A leucine sits in the middle of a loop on the small subunit of nitrite reductase (NADH) from Bacteroidota, a nonpolar side chain set between two asparagines. A glutamate lies on one side of this stretch, and a glycine, an aspartate, a cysteine and two prolines on the other. The loop forms most of the site on this target that a designed nanobody is modelled to bind.

Target sequence: MTAYQTILPNQVTTWFRAGRTDQFPVGAGATIKYGQRQIAVFYFNRTQRWYACQNLCPHKLENVLGRGLIGEQDGVPKVACPLHKRTFSLETGENLNGDCPPVAVFPVRIEGGDVYVGFID

Starting nanobody: EVQLVESGGGLVQPGGSLRLSCAASGFPFEYAFMSWVRQAPGKGLEWIGRIGSVGITIYNPSLKSLVTISRDNSKNTLYLQMNSLRAEDTATYYCARNKDGTTLGLGALGIWGQGTTVTVSS

Here is the predicted structure of the unmutated complex.
């Protein structure tokens, strides 16, 4: 099972080009691979913000978060796992249900119409 | 059985400090959102603040400079540090488990402790 850790912007050593902004679904997620890590990337069209988290849902250990339903409540962007609706903050990674482990979150940067996800190598 | 037990209350002089503890059991404390609330004698409930599972705190703006919320997940314990106490800080202090991490304030709270009383008096 791949281990994930949250990466802060000041920790990034490698910005991985994930694709063009228009290759990502609006109001939904897409999954990319970086080595053995599966990363879910989300675009929120209402706020024009991008987020990334691990694809692995820690509740039942399934690689499904890129297929999750995204939303926002009181300014908190979130993704709900499609299997059992465990919901995670895309800013902090915290399980908003308060009953399972958090997910790792990763910085996203848009530059020149390209989506970059930050990693530590 | 979910239990929240506050402790650390008592009589303290104005200008003093006090740390309250909340011992939690019966749920996965390390993943929970937790709040402190107080009620001064004859007054309504006042939400103090909340701490998330990864340690991020959000405070009632009117109380932010007066308190610090922390947690020790290895001890299943929530803390409230209060400094420079004044007579108006006399209250019963409660810890509570939030229903979830999406809502703030009194409406976000589910399970409550029994409370511990703090009296600030000369």
């Amino acid at each position: 099972m791949t281990a994930y850790q949250t990466i802060l912007p000041n920790q990034v050593t490698t910005w991985f080009r994930a694709g063009r902004t228009d290759q990502f679904p609006v109001g939904a997620g897409a999954t990319i691979k970086y080595g053995q890590r599966q990363i879910a990337v989300f675009y929120f069209n209402r706020t024009q913000r991008w987020y990334a988290c691990q694809n692995l849902c820690p509740h039942k250990l399934e690689n499904v978060l890129g297929r999750g339903l995204i939303g926002e409540q009181d300014g908190v962007p979130k993704v709900a796992c499609p299997l059992h609706k465990r919901t995670f903050s895309l800013e902090t990674g915290e399980n908003l249900n308060g009953d399972c482990p958090p997910v790792a979150v990763f910085p996203v940067r848009i530059e020149g119409g390209d989506v970059y996800v930050g990693f530590i190598d | 059985e979910v239990q929240l037990v506050e402790s650390g209350g008592g009589l303290v002089q104005p200008g003093g400090s006090l740390r309250l503890s909340c011992a939690a059991s019966g749920f996965p404390f390390e993943y929970a959102f937790m709040s402190w609330v107080r009620q001064a004698p004859g007054k309504g409930l006042e939400w103090i603040g909340r701490i998330g599972s990864v340690g991020i705190t959000i405070y009632n703006p009117s109380l932010k400079s007066l308190v610090t919320i922390s947690r020790d997940n290895s001890k299943n314990t929530l803390y409230l540090q209060m400094n420079s106490l004044r007579a108006e800080d006399t209250a019963t202090y409660y810890c509570a488990r939030n229903k979830d991490g999406t809502t703030l304030g009194l409406g976000a709270l589910g399970i409550w402790g029994q409370g511990t009383t703090v009296t600030v008096s000369s």

Residues are numbered sequentially along each chain, not by an antibody scheme. Every structure described here, like every gain, loss or lack of change, is estimated by computation rather than measured.

In the starting complex, Tyr31 of the binder's CDR1 lies against target Asp99, Cys100 and Pro101, while binder Phe33 covers target Glu94, Leu96 and Gly98. In CDR2, the backbones of Ser53 and Val54 hydrogen-bond to Glu94, and Ile56 meets target Thr92. In CDR3, Arg97 bonds to the backbone of Gly98, Gly101 forms a main-chain hydrogen bond with Leu96, and Thr102 touches target Gln73 and Leu96. Each variant is made from the template, meaning the best design so far, and all mutations are in the binder.

D100N removes the charge from a CDR3 aspartate that only grazes target Leu96. The calculation favors the variant, which becomes the template. Asn100 is just as peripheral, but nearby binder Thr102 gains a contact with target Val76. A neutral amide may be easier to accommodate near this rather acidic site.

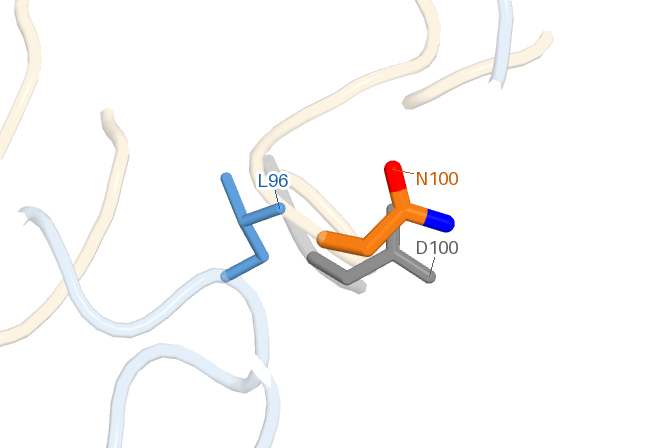
D100N beside target Leu96, with the old side chain in gray, the new one in orange and the target in blue. Each close-up shows one of several predicted models, with close polar atoms joined by dashes; the discussion ignores those that don't recur across predictions.

V54N/G101A alters two residues that bond through their backbones: Val54, which also rests against target Glu94 and Pro102, and Gly101, the partner of target Leu96. The pair is strongly disfavored. No reliable binding geometry emerges, so there are no new contacts to inspect. Either a polar group at 54 or a less flexible backbone at 101 could be responsible.

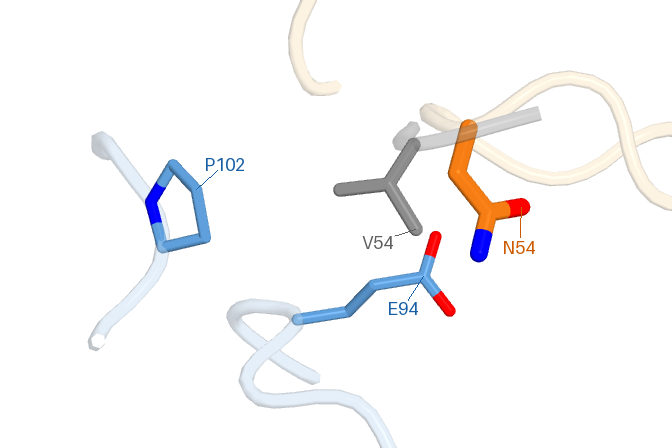
V54N with target Glu94 and Pro102.

In A32V, a CDR1 alanine at the edge of contact with target Gly98 gains two methyl groups. This change is disfavored by the calculation. Valine makes no more of Gly98, while binder Arg97 loses its bond to that residue and binder Thr102 leaves target Val76. The added bulk probably nudges the neighboring loops.

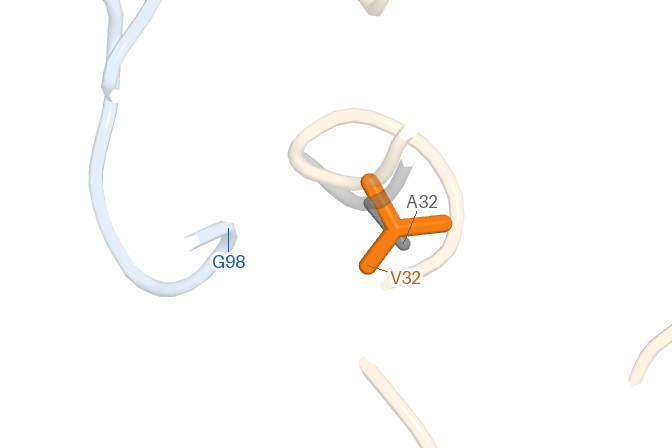
A32V next to target Gly98.

Binder Thr102, which in the template hydrogen-bonds to target Gln73 and touches Gln73, Val76 and Leu96, is replaced in T102I. The mutation is favored and is carried forward with D100N. Isoleucine gives up the hydrogen bond and Val76, keeps its packing with Gln73 and Leu96, and reaches target Asp74. It preserves threonine's branch at the beta carbon while adding nonpolar surface, which seems to be worth more beside Leu96 than the polar bond.

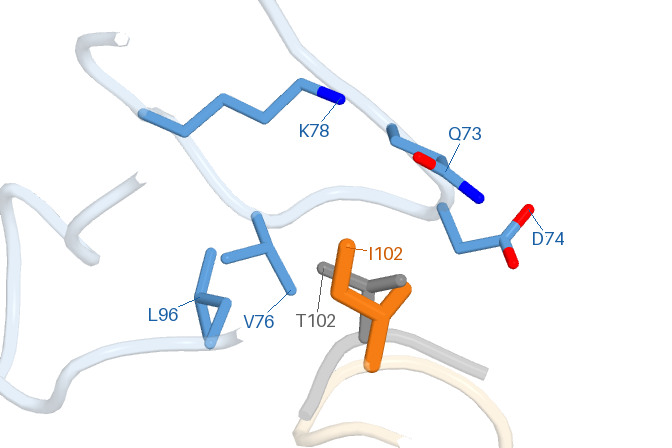
T102I among target Gln73, Asp74, Val76, Lys78 and Leu96.

Y31I/F33Y changes both contacting rings of CDR1, the one on target Asp99, Cys100 and Pro101 and the one on Glu94, Leu96 and Gly98. The calculation disfavors it by a wide margin and cannot place the nanobody with confidence. Loss of a flat surface at 31 and crowding by a hydroxyl at 33 are both plausible causes, which this variant cannot separate.

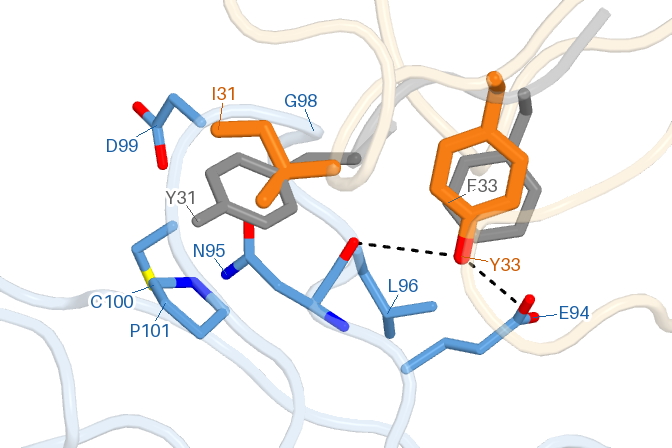
Y31I/F33Y along the target loop from Glu94 to Pro101.

Y31A/G52R trims away the ring that lies on target Asp99 to Pro101 and puts arginine at a CDR2 glycine that just brushes target Glu94. This combination is heavily disfavored, and it yields no dependable complex. Alanine cannot cover the same surface, and arginine may crowd the backbone that holds Glu94, but the share of each is unknown.

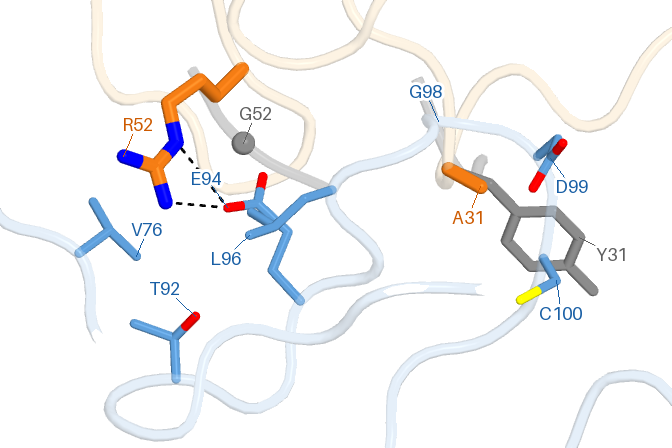
Y31A/G52R with target residues including Glu94, Leu96, Asp99 and Cys100.

F33Y/G52H adds a hydroxyl to the ring over target Glu94, Leu96 and Gly98, and an imidazole to the glycine on the fringe of Glu94. The result is strongly disfavored, with the binding mode left uncertain. Space near Glu94 may be tight, although neither mutation is examined alone.

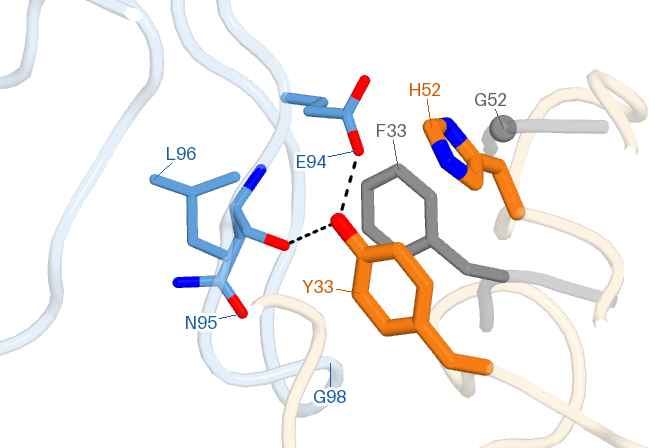
F33Y/G52H facing target Glu94, Asn95, Leu96 and Gly98.

I102L moves the branch point of the side chain that touches target Gln73, Asp74 and Leu96. The calculation disfavors the isomer. Leucine retains Gln73 and Leu96 but exchanges Asp74 for Val76. Since the two side chains match in size, shape is the likely difference.

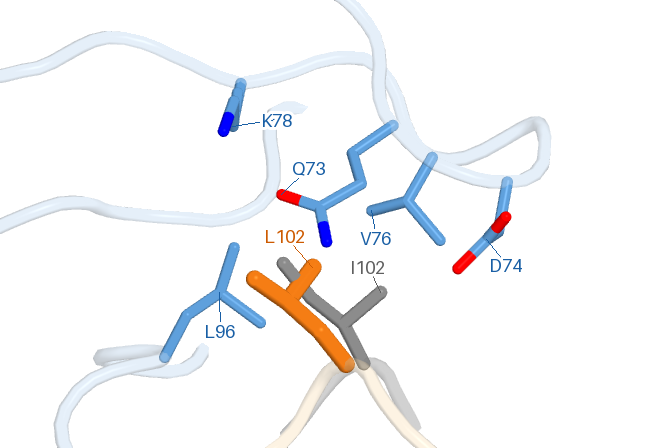
I102L near target Gln73, Asp74, Val76 and Leu96.

With I102H, a polar ring takes the place of the same isoleucine against target Gln73, Asp74 and Leu96. Histidine is disfavored. It hydrogen-bonds to Gln73 and contacts Gln73, Lys78 and Leu96, but no longer Asp74. As with threonine, a bond to Gln73 apparently does not make up for isoleucine's nonpolar fit.

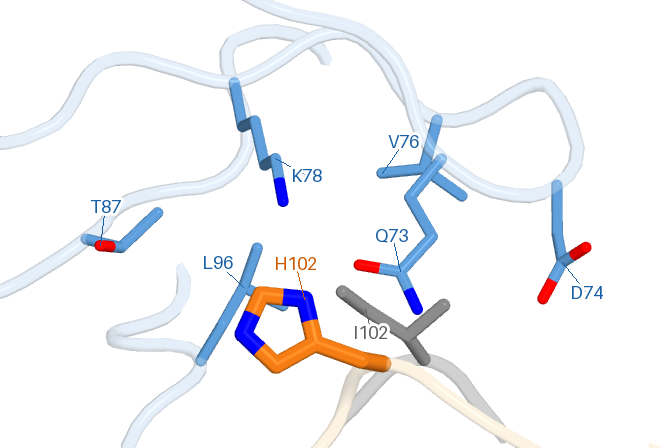
I102H with target residues including Gln73, Asp74, Lys78 and Leu96.

S53H enlarges a CDR2 serine that engages target Glu94 through its backbone. The variant is disfavored by the calculation. Yet histidine keeps that bond, adds another to the backbone of target Asn95, and lies against target Glu94, Asn95 and Pro102. The contacts do not explain the result, though partly burying a polar ring could carry a cost.

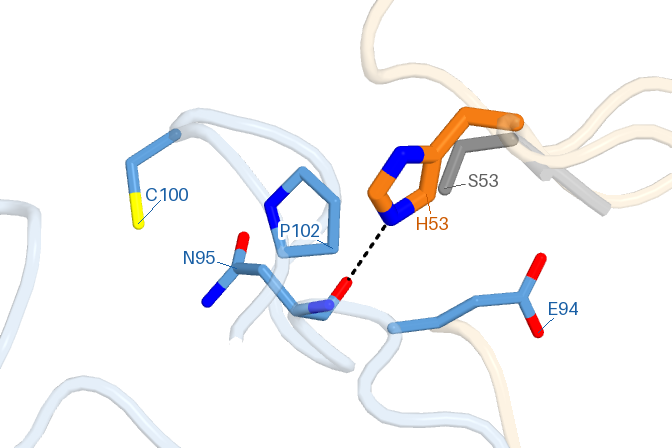
S53H beside target Glu94, Asn95, Cys100 and Pro102.

F33M/V54I puts a flexible chain where the ring covers target Glu94, Leu96 and Gly98, and lengthens the valine on target Glu94 and Pro102. The calculation strongly disfavors the pair. Met33 only skims the loop, and although Ile54 adds target Thr92 to its neighbors, both CDR2 backbone bonds to Glu94 disappear. Binder Ile102 also loses Gln73 and Asp74. A new salt bridge from binder Arg50 to Glu94 and a contact from binder Leu104 to Asp74 seem poor compensation.

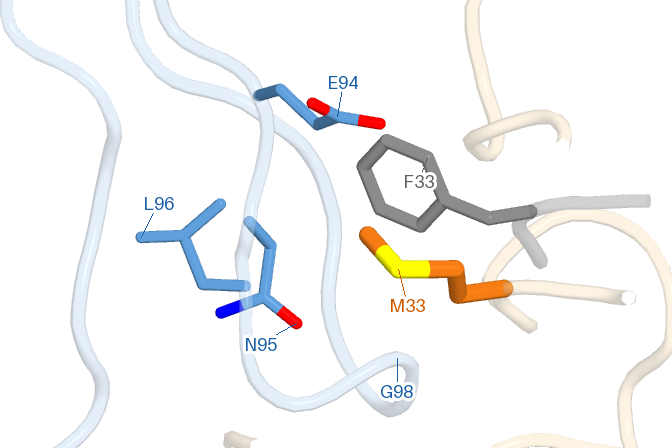
F33M over target Glu94, Asn95, Leu96 and Gly98.

F33S removes the ring from target Glu94, Leu96 and Gly98 with no accompanying mutation. It is disfavored by a large margin. Serine makes no lasting contact, and the bonds from binder Val54 to Glu94 and from binder Arg97 to Gly98 are lost, although the Arg50 salt bridge appears again. This suggests that phenylalanine both fills the center of the interface and supports the hydrogen bonds on either side.

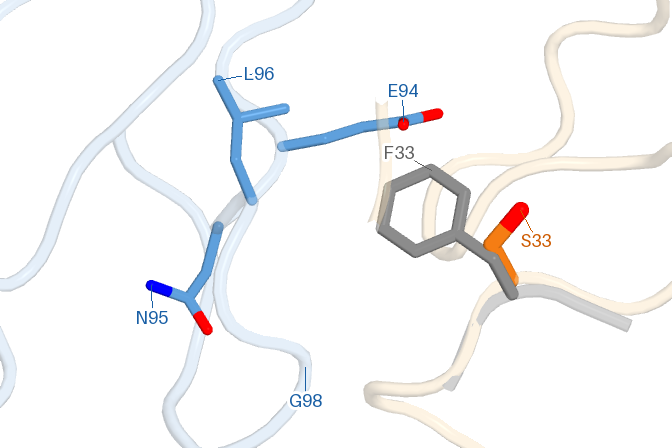
F33S opposite target Glu94, Asn95, Leu96 and Gly98.

G107S/A108G changes two adjacent CDR3 residues, neither in regular contact with the target. The calculation favors this variant, and both mutations join the template. The new residues also stay clear of the target, so contacts offer no explanation. Moving the glycine one place along may help CDR3 adopt its bound shape, but neither mutation can be credited separately.

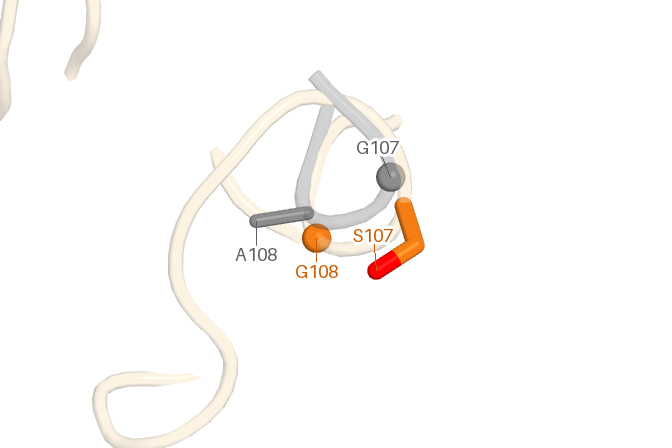
G107S/A108G, with no target residue near enough to be drawn.

Y31L substitutes an aliphatic side chain for the tyrosine on target Asp99, Cys100 and Pro101. Leucine is heavily disfavored. It still meets Asp99 and Cys100 but misses Pro101, and binder Arg97 loses its bond to target Gly98. Aromatic rings often stack well on proline, and tyrosine's reach and flat face are probably what this position needs.

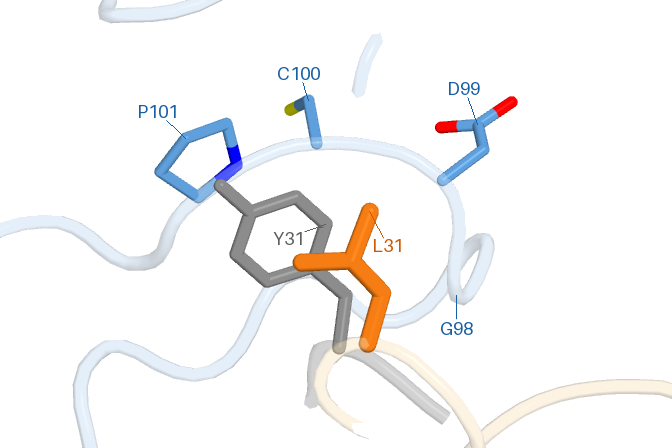
Y31L against target Gly98, Asp99, Cys100 and Pro101.

I102Y brings a phenol ring to the place where isoleucine meets target Gln73, Asp74 and Leu96. The template is favored over this variant. Tyrosine touches Gln73, Val76 and Leu96, the same set as leucine, so greater size does not appear to replace the fit against Asp74.

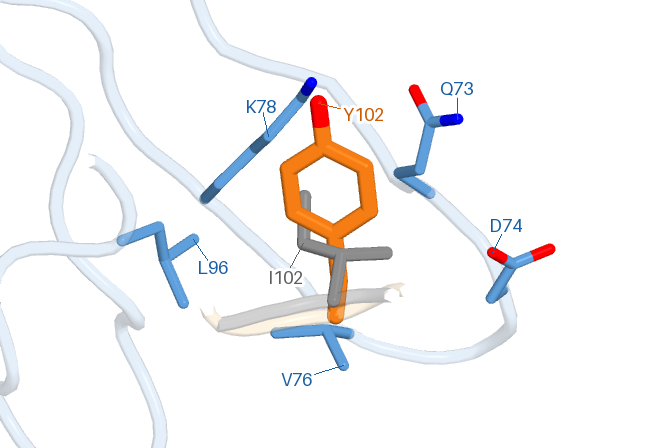
I102Y among target Gln73, Asp74, Val76, Lys78 and Leu96.

P28T/S53E replaces a CDR1 proline in marginal contact with target Asp99, along with the serine whose backbone bonds to target Glu94. Together they are strongly disfavored. Thr28 has no stable contact, while Glu53 keeps the backbone bond, adds one to the target's Asn95 backbone, and touches target Glu94, Pro101 and Pro102. The nanobody shifts, and its Phe33 and Arg97 both lose Gly98. An acid beside Glu94, extra bulk at 53 or a looser CDR1 could each contribute.

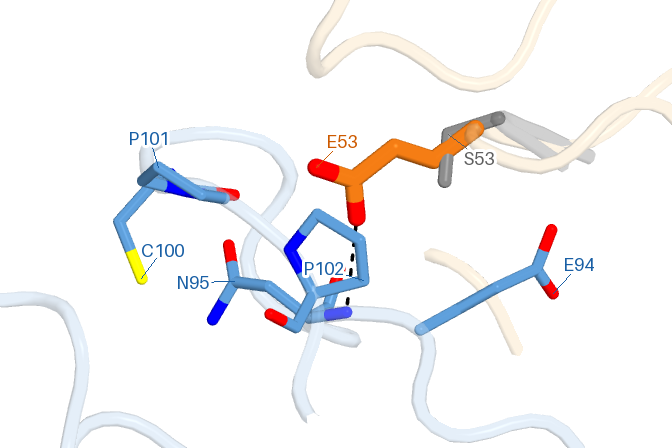
S53E with target Glu94, Asn95, Cys100, Pro101 and Pro102.

In P28H/A32E, larger side chains replace two CDR1 residues that lightly touch target Asp99 and Gly98, respectively. The calculation disfavors the variant heavily. His28 makes no consistent contact, and Glu32 settles against Gly98 while binder Phe33 and Arg97 lose their hold on it. The resemblance to A32V suggests that bulk at 32 displaces more useful partners, though the proline's removal may matter too.

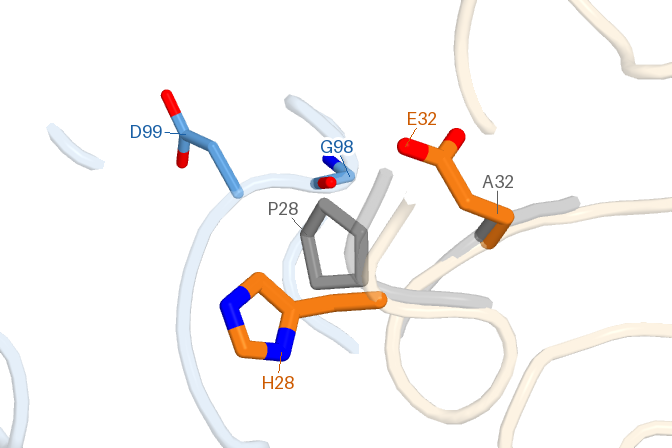
P28H/A32E near target Gly98 and Asp99.

I102F exchanges the isoleucine on target Gln73, Asp74 and Leu96 for a wholly nonpolar ring. The mutation is disfavored. Phenylalanine keeps only Gln73 and Leu96, so hydrophobicity alone seems insufficient. Of the six residues examined here, only isoleucine is both nonpolar and beta-branched, and only it packs against Asp74.

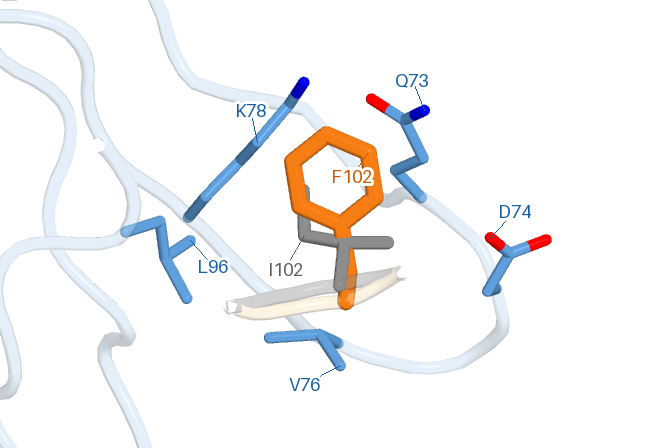
I102F beside target Gln73, Asp74, Val76, Lys78 and Leu96.

The best design overall is D100N/T102I/G107S/A108G. The calculation favors it strongly over the starting nanobody and predicts its interface with confidence.

Final sequence: EVQLVESGGGLVQPGGSLRLSCAASGFPFEYAFMSWVRQAPGKGLEWIGRIGSVGITIYNPSLKSLVTISRDNSKNTLYLQMNSLRAEDTATYYCARNKNGITLGLSGLGIWGQGTTVTVSS

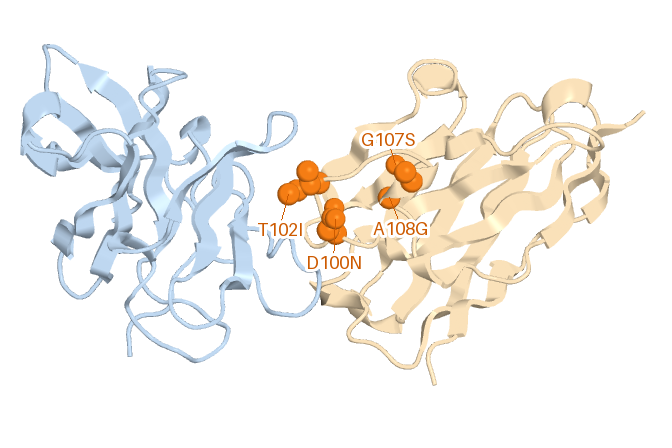
The final complex, with the target in pale blue, the binder in pale orange and the side chains that differ from the start as orange spheres.

Against this target, the predictions favor a binder that lays two aromatic rings along the loop: Tyr31 on target Asp99 to Pro101, and Phe33 across target Glu94, Leu96 and Gly98. Around them stand hydrogen bonds that all involve backbone, from binder Ser53 and Val54 to Glu94, from binder Gly101 to Leu96, and from binder Arg97 to Gly98. Branched nonpolar side chains complete the interface, with Val54 on target Pro102, Ile56 on target Thr92, and Ile102 against target Gln73, Asp74 and Leu96. Elsewhere in CDR3, a neutral Asn100 and the Ser107/Gly108 pair are preferred.

The predictions argue against nonaromatic replacements at binder positions 31 and 33, larger residues at 32 and 53, and rings or leucine at 102. Binder Pro28, Gly52, Val54 and Gly101 are also safest kept, as is a ring without a hydroxyl at 33, although that evidence comes only from paired mutations. An added hydrogen bond or salt bridge is no assurance of better predicted binding, especially when it comes at the expense of the existing bonds to target Glu94 and Gly98.